# A nanobody against a J domain-containing protein from Myxococcia

The surface this nanobody covers is a patch of helices and adjoining loops on a J domain-containing protein from Myxococcia, where hydrophobic side chains lie among polar and charged ones. Every structure and binding outcome here is computed, and none has been measured.

Target sequence, possibly one domain of the protein: MTAESNEFVKRVAGWLQVLDHIDYYQLLQVDPRASLGQIREAYHRQSKLFHPDRYFHLADDKLKKAIYRISKRVTEAYVTLRDPRKRQFYDKQLVESERRLLRYTEQSEQQDKEEKKQQKAKTEKGRQLYQQGMQEMKRKNFVAAERTFKMAMAYEPDNELFKQLAEEAGRNIKTDYRIK

Starting nanobody: QVQLVESGGGLVQAGGSLRLSCAASGRTGRLLRMGWFRQAQGKEREFVATIVLPKGSTYYTNSVKGRFTISRDDATNTVYLQMNSLKPEDTAIYYCAASQFSPFLHENPDSKYDYWGQGTQVTVSS

Modelled complex:
Amino acid sequence: MTAESNEFVKRVAGWLQVLDHIDYYQLLQVDPRASLGQIREAYHRQSKLFHPDRYFHLADDKLKKAIYRISKRVTEAYVTLRDPRKRQFYDKQLVESERRLLRYTEQSEQQDKEEKKQQKAKTEKGRQLYQQGMQEMKRKNFVAAERTFKMAMAYEPDNELFKQLAEEAGRNIKTDYRIK
Amino acid sequence: QVQLVESGGGLVQAGGSLRLSCAASGRTGRLLRMGWFRQAQGKEREFVATIVLPKGSTYYTNSVKGRFTISRDDATNTVYLQMNSLKPEDTAIYYCAASQFSPFLHENPDSKYDYWGQGTQVTVSS
Repeated sequence: MTAESNEFVKRVAGWLQVLDHIDYYQLLQVDPRASLGQIREAYHRQSKLFHPDRYFHLADDKLKKAIYRISKRVTEAYVTLRDPRKRQFYDKQLVESERRLLRYTEQSEQQDKEEKKQQKAKTEKGRQLYQQGMQEMKRKNFVAAERTFKMAMAYEPDNELFKQLAEEAGRNIKTDYRIK
Repeated sequence: QVQLVESGGGLVQAGGSLRLSCAASGRTGRLLRMGWFRQAQGKEREFVATIVLPKGSTYYTNSVKGRFTISRDDATNTVYLQMNSLKPEDTAIYYCAASQFSPFLHENPDSKYDYWGQGTQVTVSS
């Protein structure tokens, strides 16, 4: 065994100590604002560090399992960050969870959609008006939807979603329906 | 950005004890490691101790093993260095340091630390 192999073992141990406590950008060692090209280069660099061909001769099963676990997480990071939709959700999840949720899963994205649906309004009346306005939007009754969302804004003046929905409804009003 | 503030330095007789504190503030959620370095008059800064924050693993330079203990308080983002059985050779300015990008090579003096405190003087008299 060489000094290079001993250094690799120390590197694996270091990454294992932190693997469940770092975000994907820390794992790839790139700035969170990195371009897709920079993320791809970082992925290749990190994947090469943990490539089995360099160390597959080692008989230590615990070490091999550790290397595979790190390598799998490196791939997970790349697959997530190379997809703009998943990356946008992941970045938002980091901020909103105060870094408690460090991994992307389809389940976590689905749970966030359900939670944000339930948090569309802070008051009972706001929730009722939100539901009513959304049904009116679905039925393409944009005049009614605009009025309903403006009423919701009165109950929750700081709710930016209601402002956006009222504006959207207003943009969808067809003048041919308004001419009598 | 992260700010590090050391405290607890001072003058102590040989054989005595001191406890240094390093409080981290700011955007501390990405910190992976904190540590202590020291610099004696006319010498280069040297590694003393480090703690890997997620797991609490600790590492020490040989000259302080058994005498110094690094620890942390997760609730306050504070790291401590308990220094026992102090010797005149421990006299130095002690610096707190923190890293968010270098989770391994904790025993390597080339390990990158992104943030540094101002230092606190420890003087051990004969």

Residues are numbered sequentially along each chain, not by an antibody scheme. At the start, the binder's CDR1 meets target V18, I22, D23 and Q26, and its CDR2 lies against target Q17, V18 and H21. CDR3 reaches target K10, R11, W15, V18, Q26 and Q29. Each design changes the parent sequence, meaning the best one so far.

## Design 1: R30->G

With R30->G in CDR1, the binder is predicted to bind far more weakly. In the parent sequence, binder R30 forms a salt bridge with target D23 and packs against target Q26, with which it also shares a backbone hydrogen bond. The glycine variant cannot be placed on the target with confidence. The arginine's charge and reach apparently outweigh any repulsion from nearby target R99, so R30 stays.

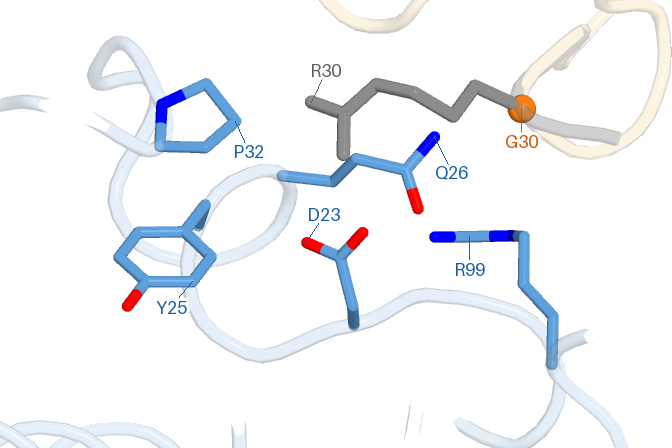
R30->G laid onto the parent's pose, with the old side chain gray, the new residue orange, and target D23, Y25, Q26, P32 and R99 blue. Dashes in these pictures mark polar contacts in a single prediction; a bond that most other predictions lack is treated as absent in the text.

## Design 2: D110->N

D110->N leaves predicted affinity about where it was. Neither aspartate nor asparagine at this CDR3 position keeps a steady contact with the target, so removing the charge has no evident interaction to make or break. The change is not kept.

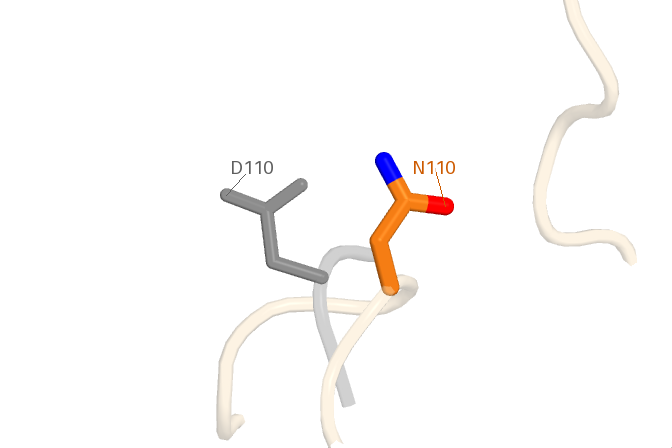
D110->N, with no target residue close enough to be drawn.

## Design 3: F101->G

After F101->G in CDR3, the binder is predicted to bind about as tightly as the parent sequence. The pose shifts and binder R30 gains packing against target R99, but the backbone hydrogen bond between position 101 and target Q29 survives. Glycine can supply that bond too, which suggests that the ring adds little in this setting. The parent sequence keeps F101.

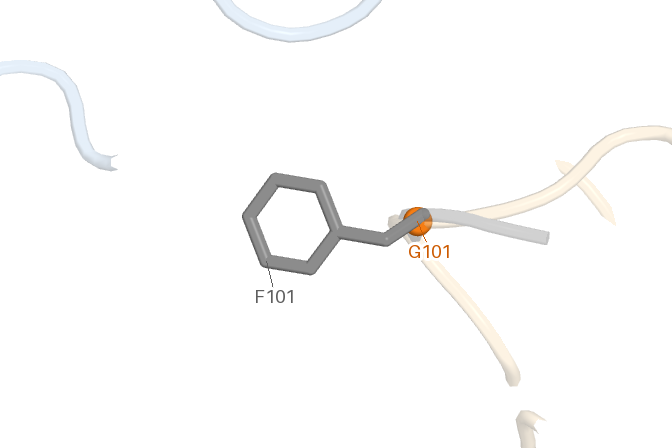
F101->G, with the old binder laid onto the new pose and no target residue near enough to show.

## Design 4: L32->G and V52->L

Predicted affinity falls when L32->G in CDR1 is paired with V52->L in CDR2. Binder L32 packs against target V18 and I22, whereas binder V52 only grazes target Q17 and V18. The variant has no reliable pose. Stripping the leucine from a hydrophobic patch is a plausible cause, though the larger side chain at 52 could also contribute. Both changes are dropped.

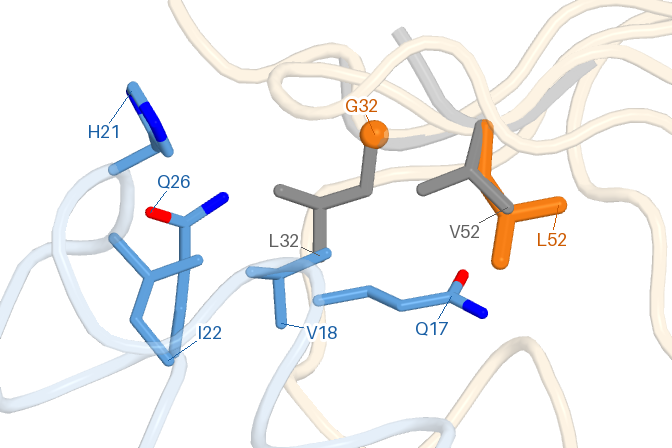
L32->G and V52->L laid onto the parent's pose, beside target Q17, V18, H21, I22 and Q26.

## Design 5: R30->S

R30->S gives a much lower predicted affinity. Serine can form hydrogen bonds, but it is short and uncharged, so it cannot reproduce the salt bridge to target D23 and offers little to pack against target Q26. As with glycine, no dependable binding position emerges. Polarity alone seems insufficient, and the arginine remains.

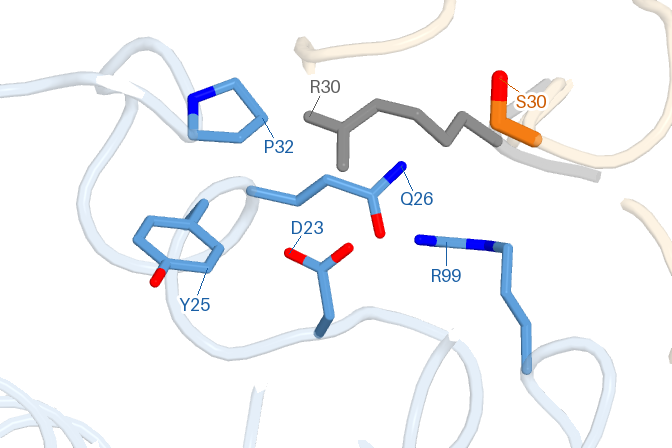
R30->S with target D23, Y25, Q26, P32 and R99.

## Design 6: R30->Y, Y59->L, P103->N and E107->P

The combination of R30->Y, Y59->L, P103->N and E107->P is predicted to bind far more weakly. In the parent sequence, binder R30 and E107 form salt bridges with target D23 and K10 respectively, and binder P103 packs on target W15 and V18. Binder Y59, in CDR2, has no lasting contact. The variant lacks both charges, and its pose is uncertain. Losing R30 could be enough, but the effects cannot be separated, and none of the changes is retained.

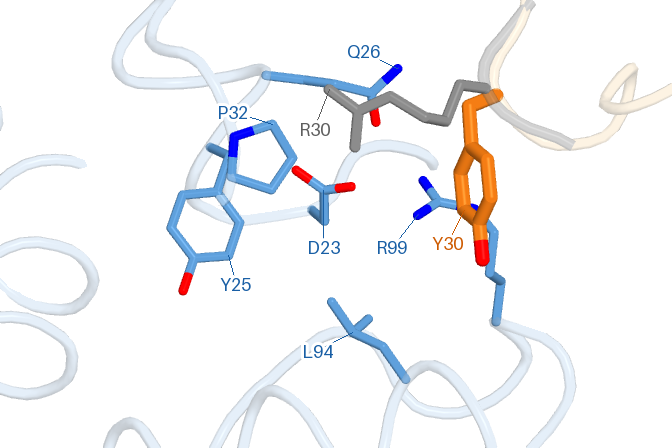
R30->Y laid onto the parent's pose, near target D23, Y25, Q26, P32, L94 and R99.

## Design 7: K55->R and P103->F

Together, K55->R and P103->F send predicted affinity sharply down. Binder K55, in CDR2, rests on target Q17, while the compact ring of binder P103 sits against target W15 and V18. The variant finds no convincing pose. Arginine preserves the charge at 55, so suspicion falls more on phenylalanine, which adds bulk and removes proline's restraint on CDR3. Neither change is tested alone, and both are discarded.

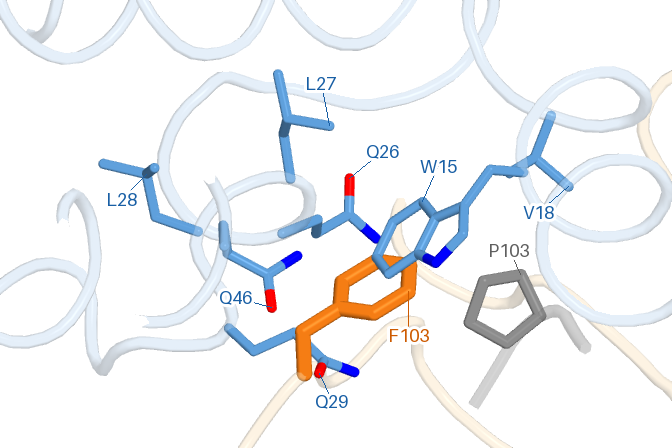
P103->F laid onto the parent's pose, among target W15, V18, Q26, L27, L28, Q29 and Q46.

## Design 8: S57->P and F104->L

Predicted affinity is far lower with S57->P and F104->L. In the parent sequence, binder S57 just brushes target Q17 and binder F104 packs against target R11 and W15. The variant's placement is unresolved. Proline may distort CDR2, or leucine may fit less well than the aromatic ring in CDR3, but the pair does not reveal which matters. The parent sequence stands.

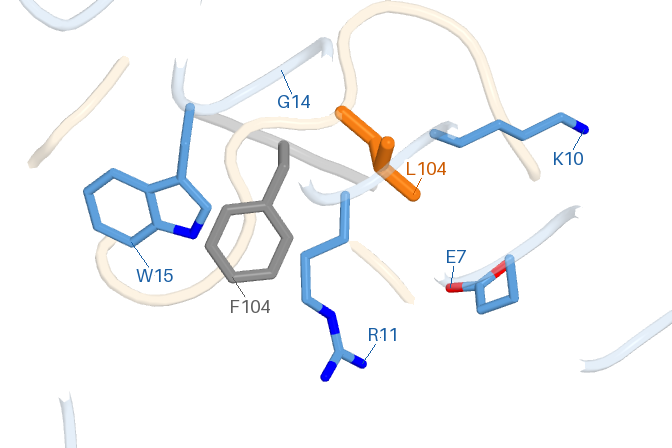
F104->L with target E7, K10, R11, G14 and W15.

## Design 9: G29->S, Q100->V, S102->Y and S111->D

With G29->S in CDR1 and Q100->V, S102->Y and S111->D in CDR3, the binder is predicted to bind more tightly. The clearest difference is at 102, where serine has no steady contact. Tyrosine packs against target G14, W15 and V18 and has a backbone hydrogen bond with target Q29. A glycine in a helix leaves room on the surface, which may let the ring settle beside the tryptophan and valine.

Binder V100 preserves the backbone hydrogen bond to target Q26. Position 29 loses a faint contact with target R99, and position 111 has no steady contact before or after. The pose shifts, and binder R30 adds packing on target P32. Y102 is the likeliest contributor, although no design isolates it. All four changes enter the parent sequence.

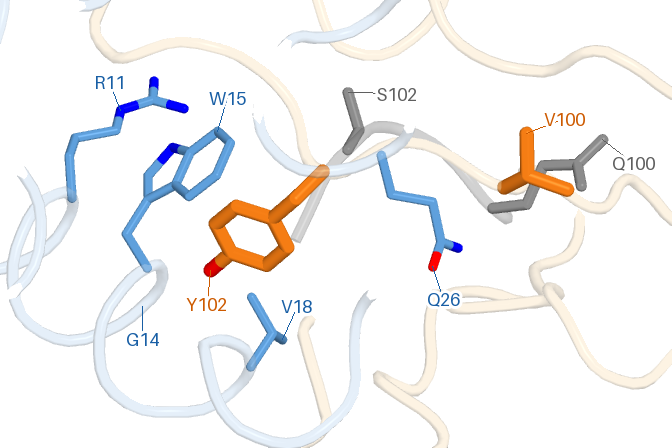
S102->Y and Q100->V with target R11, G14, W15, V18 and Q26.

## Design 10: R30->V, S57->F, Y102->T and P103->V

Predicted affinity falls steeply under R30->V, S57->F, Y102->T and P103->V. The changes remove the charge that pairs with target D23, the serine that now hydrogen bonds to target Q17, and the ring covering target G14, W15 and V18. Binder P103 only skims target W15 in this parent sequence. No trustworthy pose remains, and with so much removed at once, no single cause can be assigned. The set is dropped.

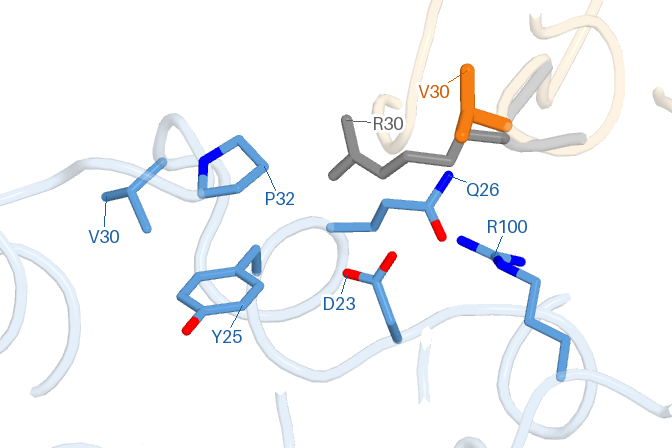
R30->V laid onto the parent's pose, beside target D23, Y25, Q26, V30, P32 and R100.

## Design 11: V52->I and F104->A

V52->I with F104->A raises predicted affinity. Position 52 stays marginal, with isoleucine lightly touching target V18. Binder F104, which by now packs on target W15, Q29, Q46 and L49, gives way to an alanine with a backbone hydrogen bond to target R11. Binder E107 gains a backbone hydrogen bond to the same arginine.

Shedding the ring may let CDR3 settle better against R11, although the isoleucine's share is unknown. A side chain with extensive packing can evidently still be dispensable. Both changes are carried forward.

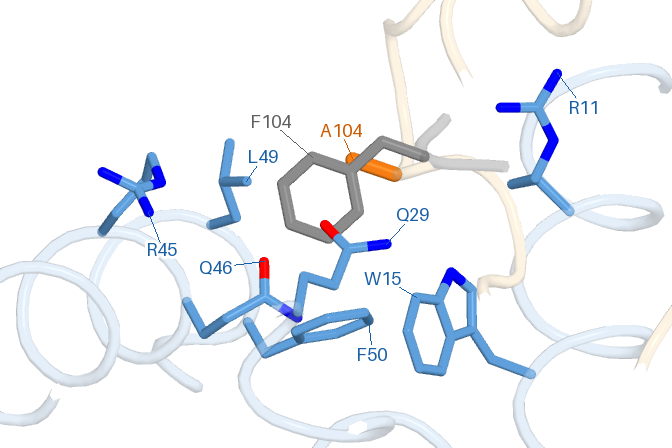
F104->A with target R11, W15, Q29, R45, Q46, L49 and F50.

## Design 12: R30->E and P109->R

The binder carrying R30->E and P109->R is predicted to bind much more weakly. Binder R30 pairs with target D23 and packs on target Q26, P32 and R99, while binder P109 in CDR3 lightly touches target R11. The variant has no well-defined pose. Both changes could bring like charges together, glutamate near target D23 and arginine near target R11, and either might be costly. Neither is kept.

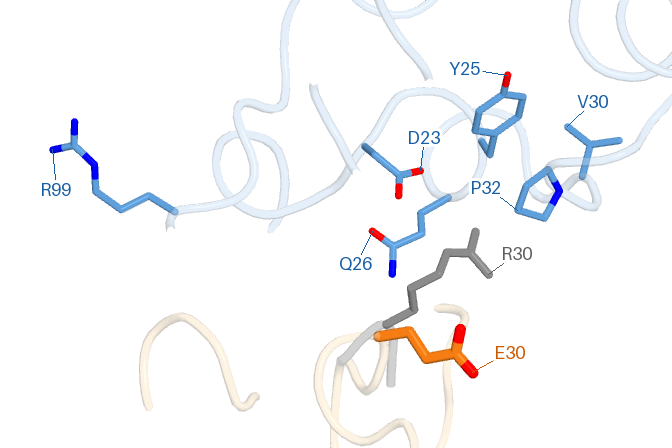
R30->E with target D23, Y25, Q26, V30, P32 and R99.

## Design 13: D110->N

On the current parent sequence, D110->N gives a higher predicted affinity. Position 110 still makes no steady contact with the target, though binder K55 regains its packing on target Q17. The contacts do not explain why a change that made little difference in design 2 helps here. An indirect effect on CDR3, which now carries a neighboring D111, is possible. N110 joins the parent sequence.

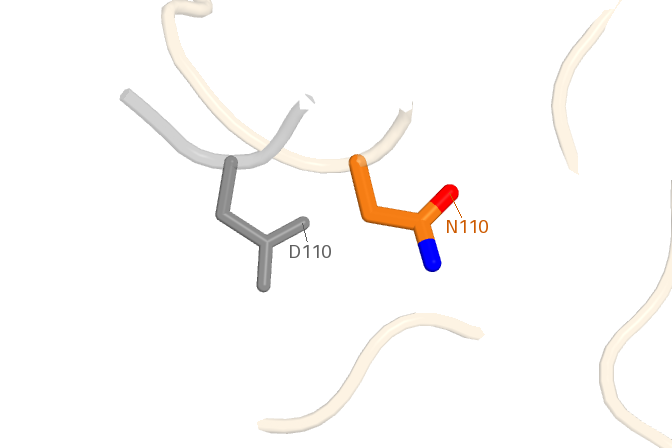
D110->N, with no target residue within drawing distance.

## Design 14: S29->Y, L32->V, I52->W and P103->S

Combining S29->Y, L32->V, I52->W and P103->S lowers predicted affinity greatly. Binder S29 only grazes target R99, and binder I52 does the same at target Q17 and V18, so large rings may not fit at either site. Valine shortens the side chain that packs on target V18 and I22. Serine may loosen CDR3 where binder P103 has a backbone hydrogen bond with target W15. With no credible pose for the variant, these remain conjectures, and the parent sequence is unchanged.

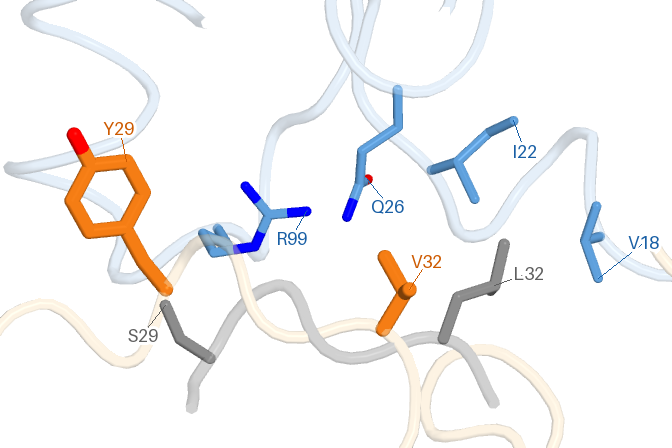
L32->V and S29->Y with target V18, I22, Q26 and R99.

## Design 15: L32->G and V100->F

For L32->G with V100->F, predicted affinity is far lower. Glycine again removes the side chain that covers target V18 and I22. Phenylalanine could in principle keep binder V100's backbone hydrogen bond to target Q26, but its bulk may crowd the site. The variant cannot be positioned reliably, and both changes are set aside.

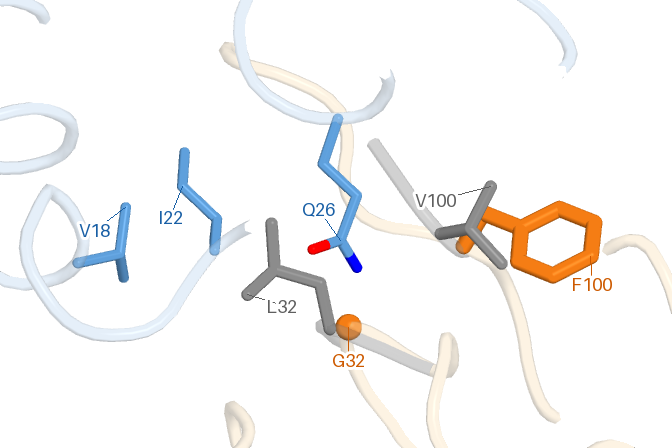
L32->G and V100->F with target V18, I22 and Q26.

## The resulting binder

The best sequence overall is design 13: QVQLVESGGGLVQAGGSLRLSCAASGRTSRLLRMGWFRQAQGKEREFVATIILPKGSTYYTNSVKGRFTISRDDATNTVYLQMNSLKPEDTAIYYCAASVFYPALHENPNDKYDYWGQGTQVTVSS

It carries G29->S, V52->I, Q100->V, S102->Y, F104->A, D110->N and S111->D. It is predicted to bind far more tightly than the starting nanobody, with a confidently modelled interface.

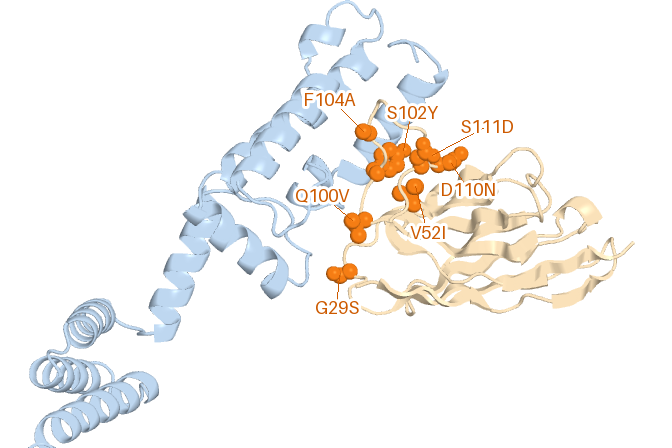
The whole final complex, with the target pale blue, the binder pale orange, and side chains that differ from the start as orange spheres.

## What this target wants from a binder

The predictions favor a long, positive side chain at binder position 30, facing target D23 and Q26. Arginine has the firmest support of any residue, since every replacement, alone or in combination, sharply lowers predicted affinity. They also favor leucine at binder 32 against target V18 and I22, and tyrosine at binder 102 over target G14, W15 and V18, though that evidence comes from combined changes.

The modelled CDR3 relies heavily on backbone hydrogen bonds, linking binder V100 to target Q26, Y102 to target Q29, P103 to target W15, and A104, L105 and E107 to target R11. The favored loop has proline at 103, a small residue at 104 and a neutral asparagine at 110. Binder L105, never varied, packs on target F8, R11, L49 and F50, while binder F101 covers target Q26, Q29 and V30. In CDR2, binder P54 meets target H21, and binder K55 and S57 engage target Q17.

The predictions argue against removing the charge at binder 30, shrinking L32 or replacing P103. More tentatively, they discourage bulky rings at binder 29, 52, 57 and 100, and a positive charge at binder 109 beside target R11.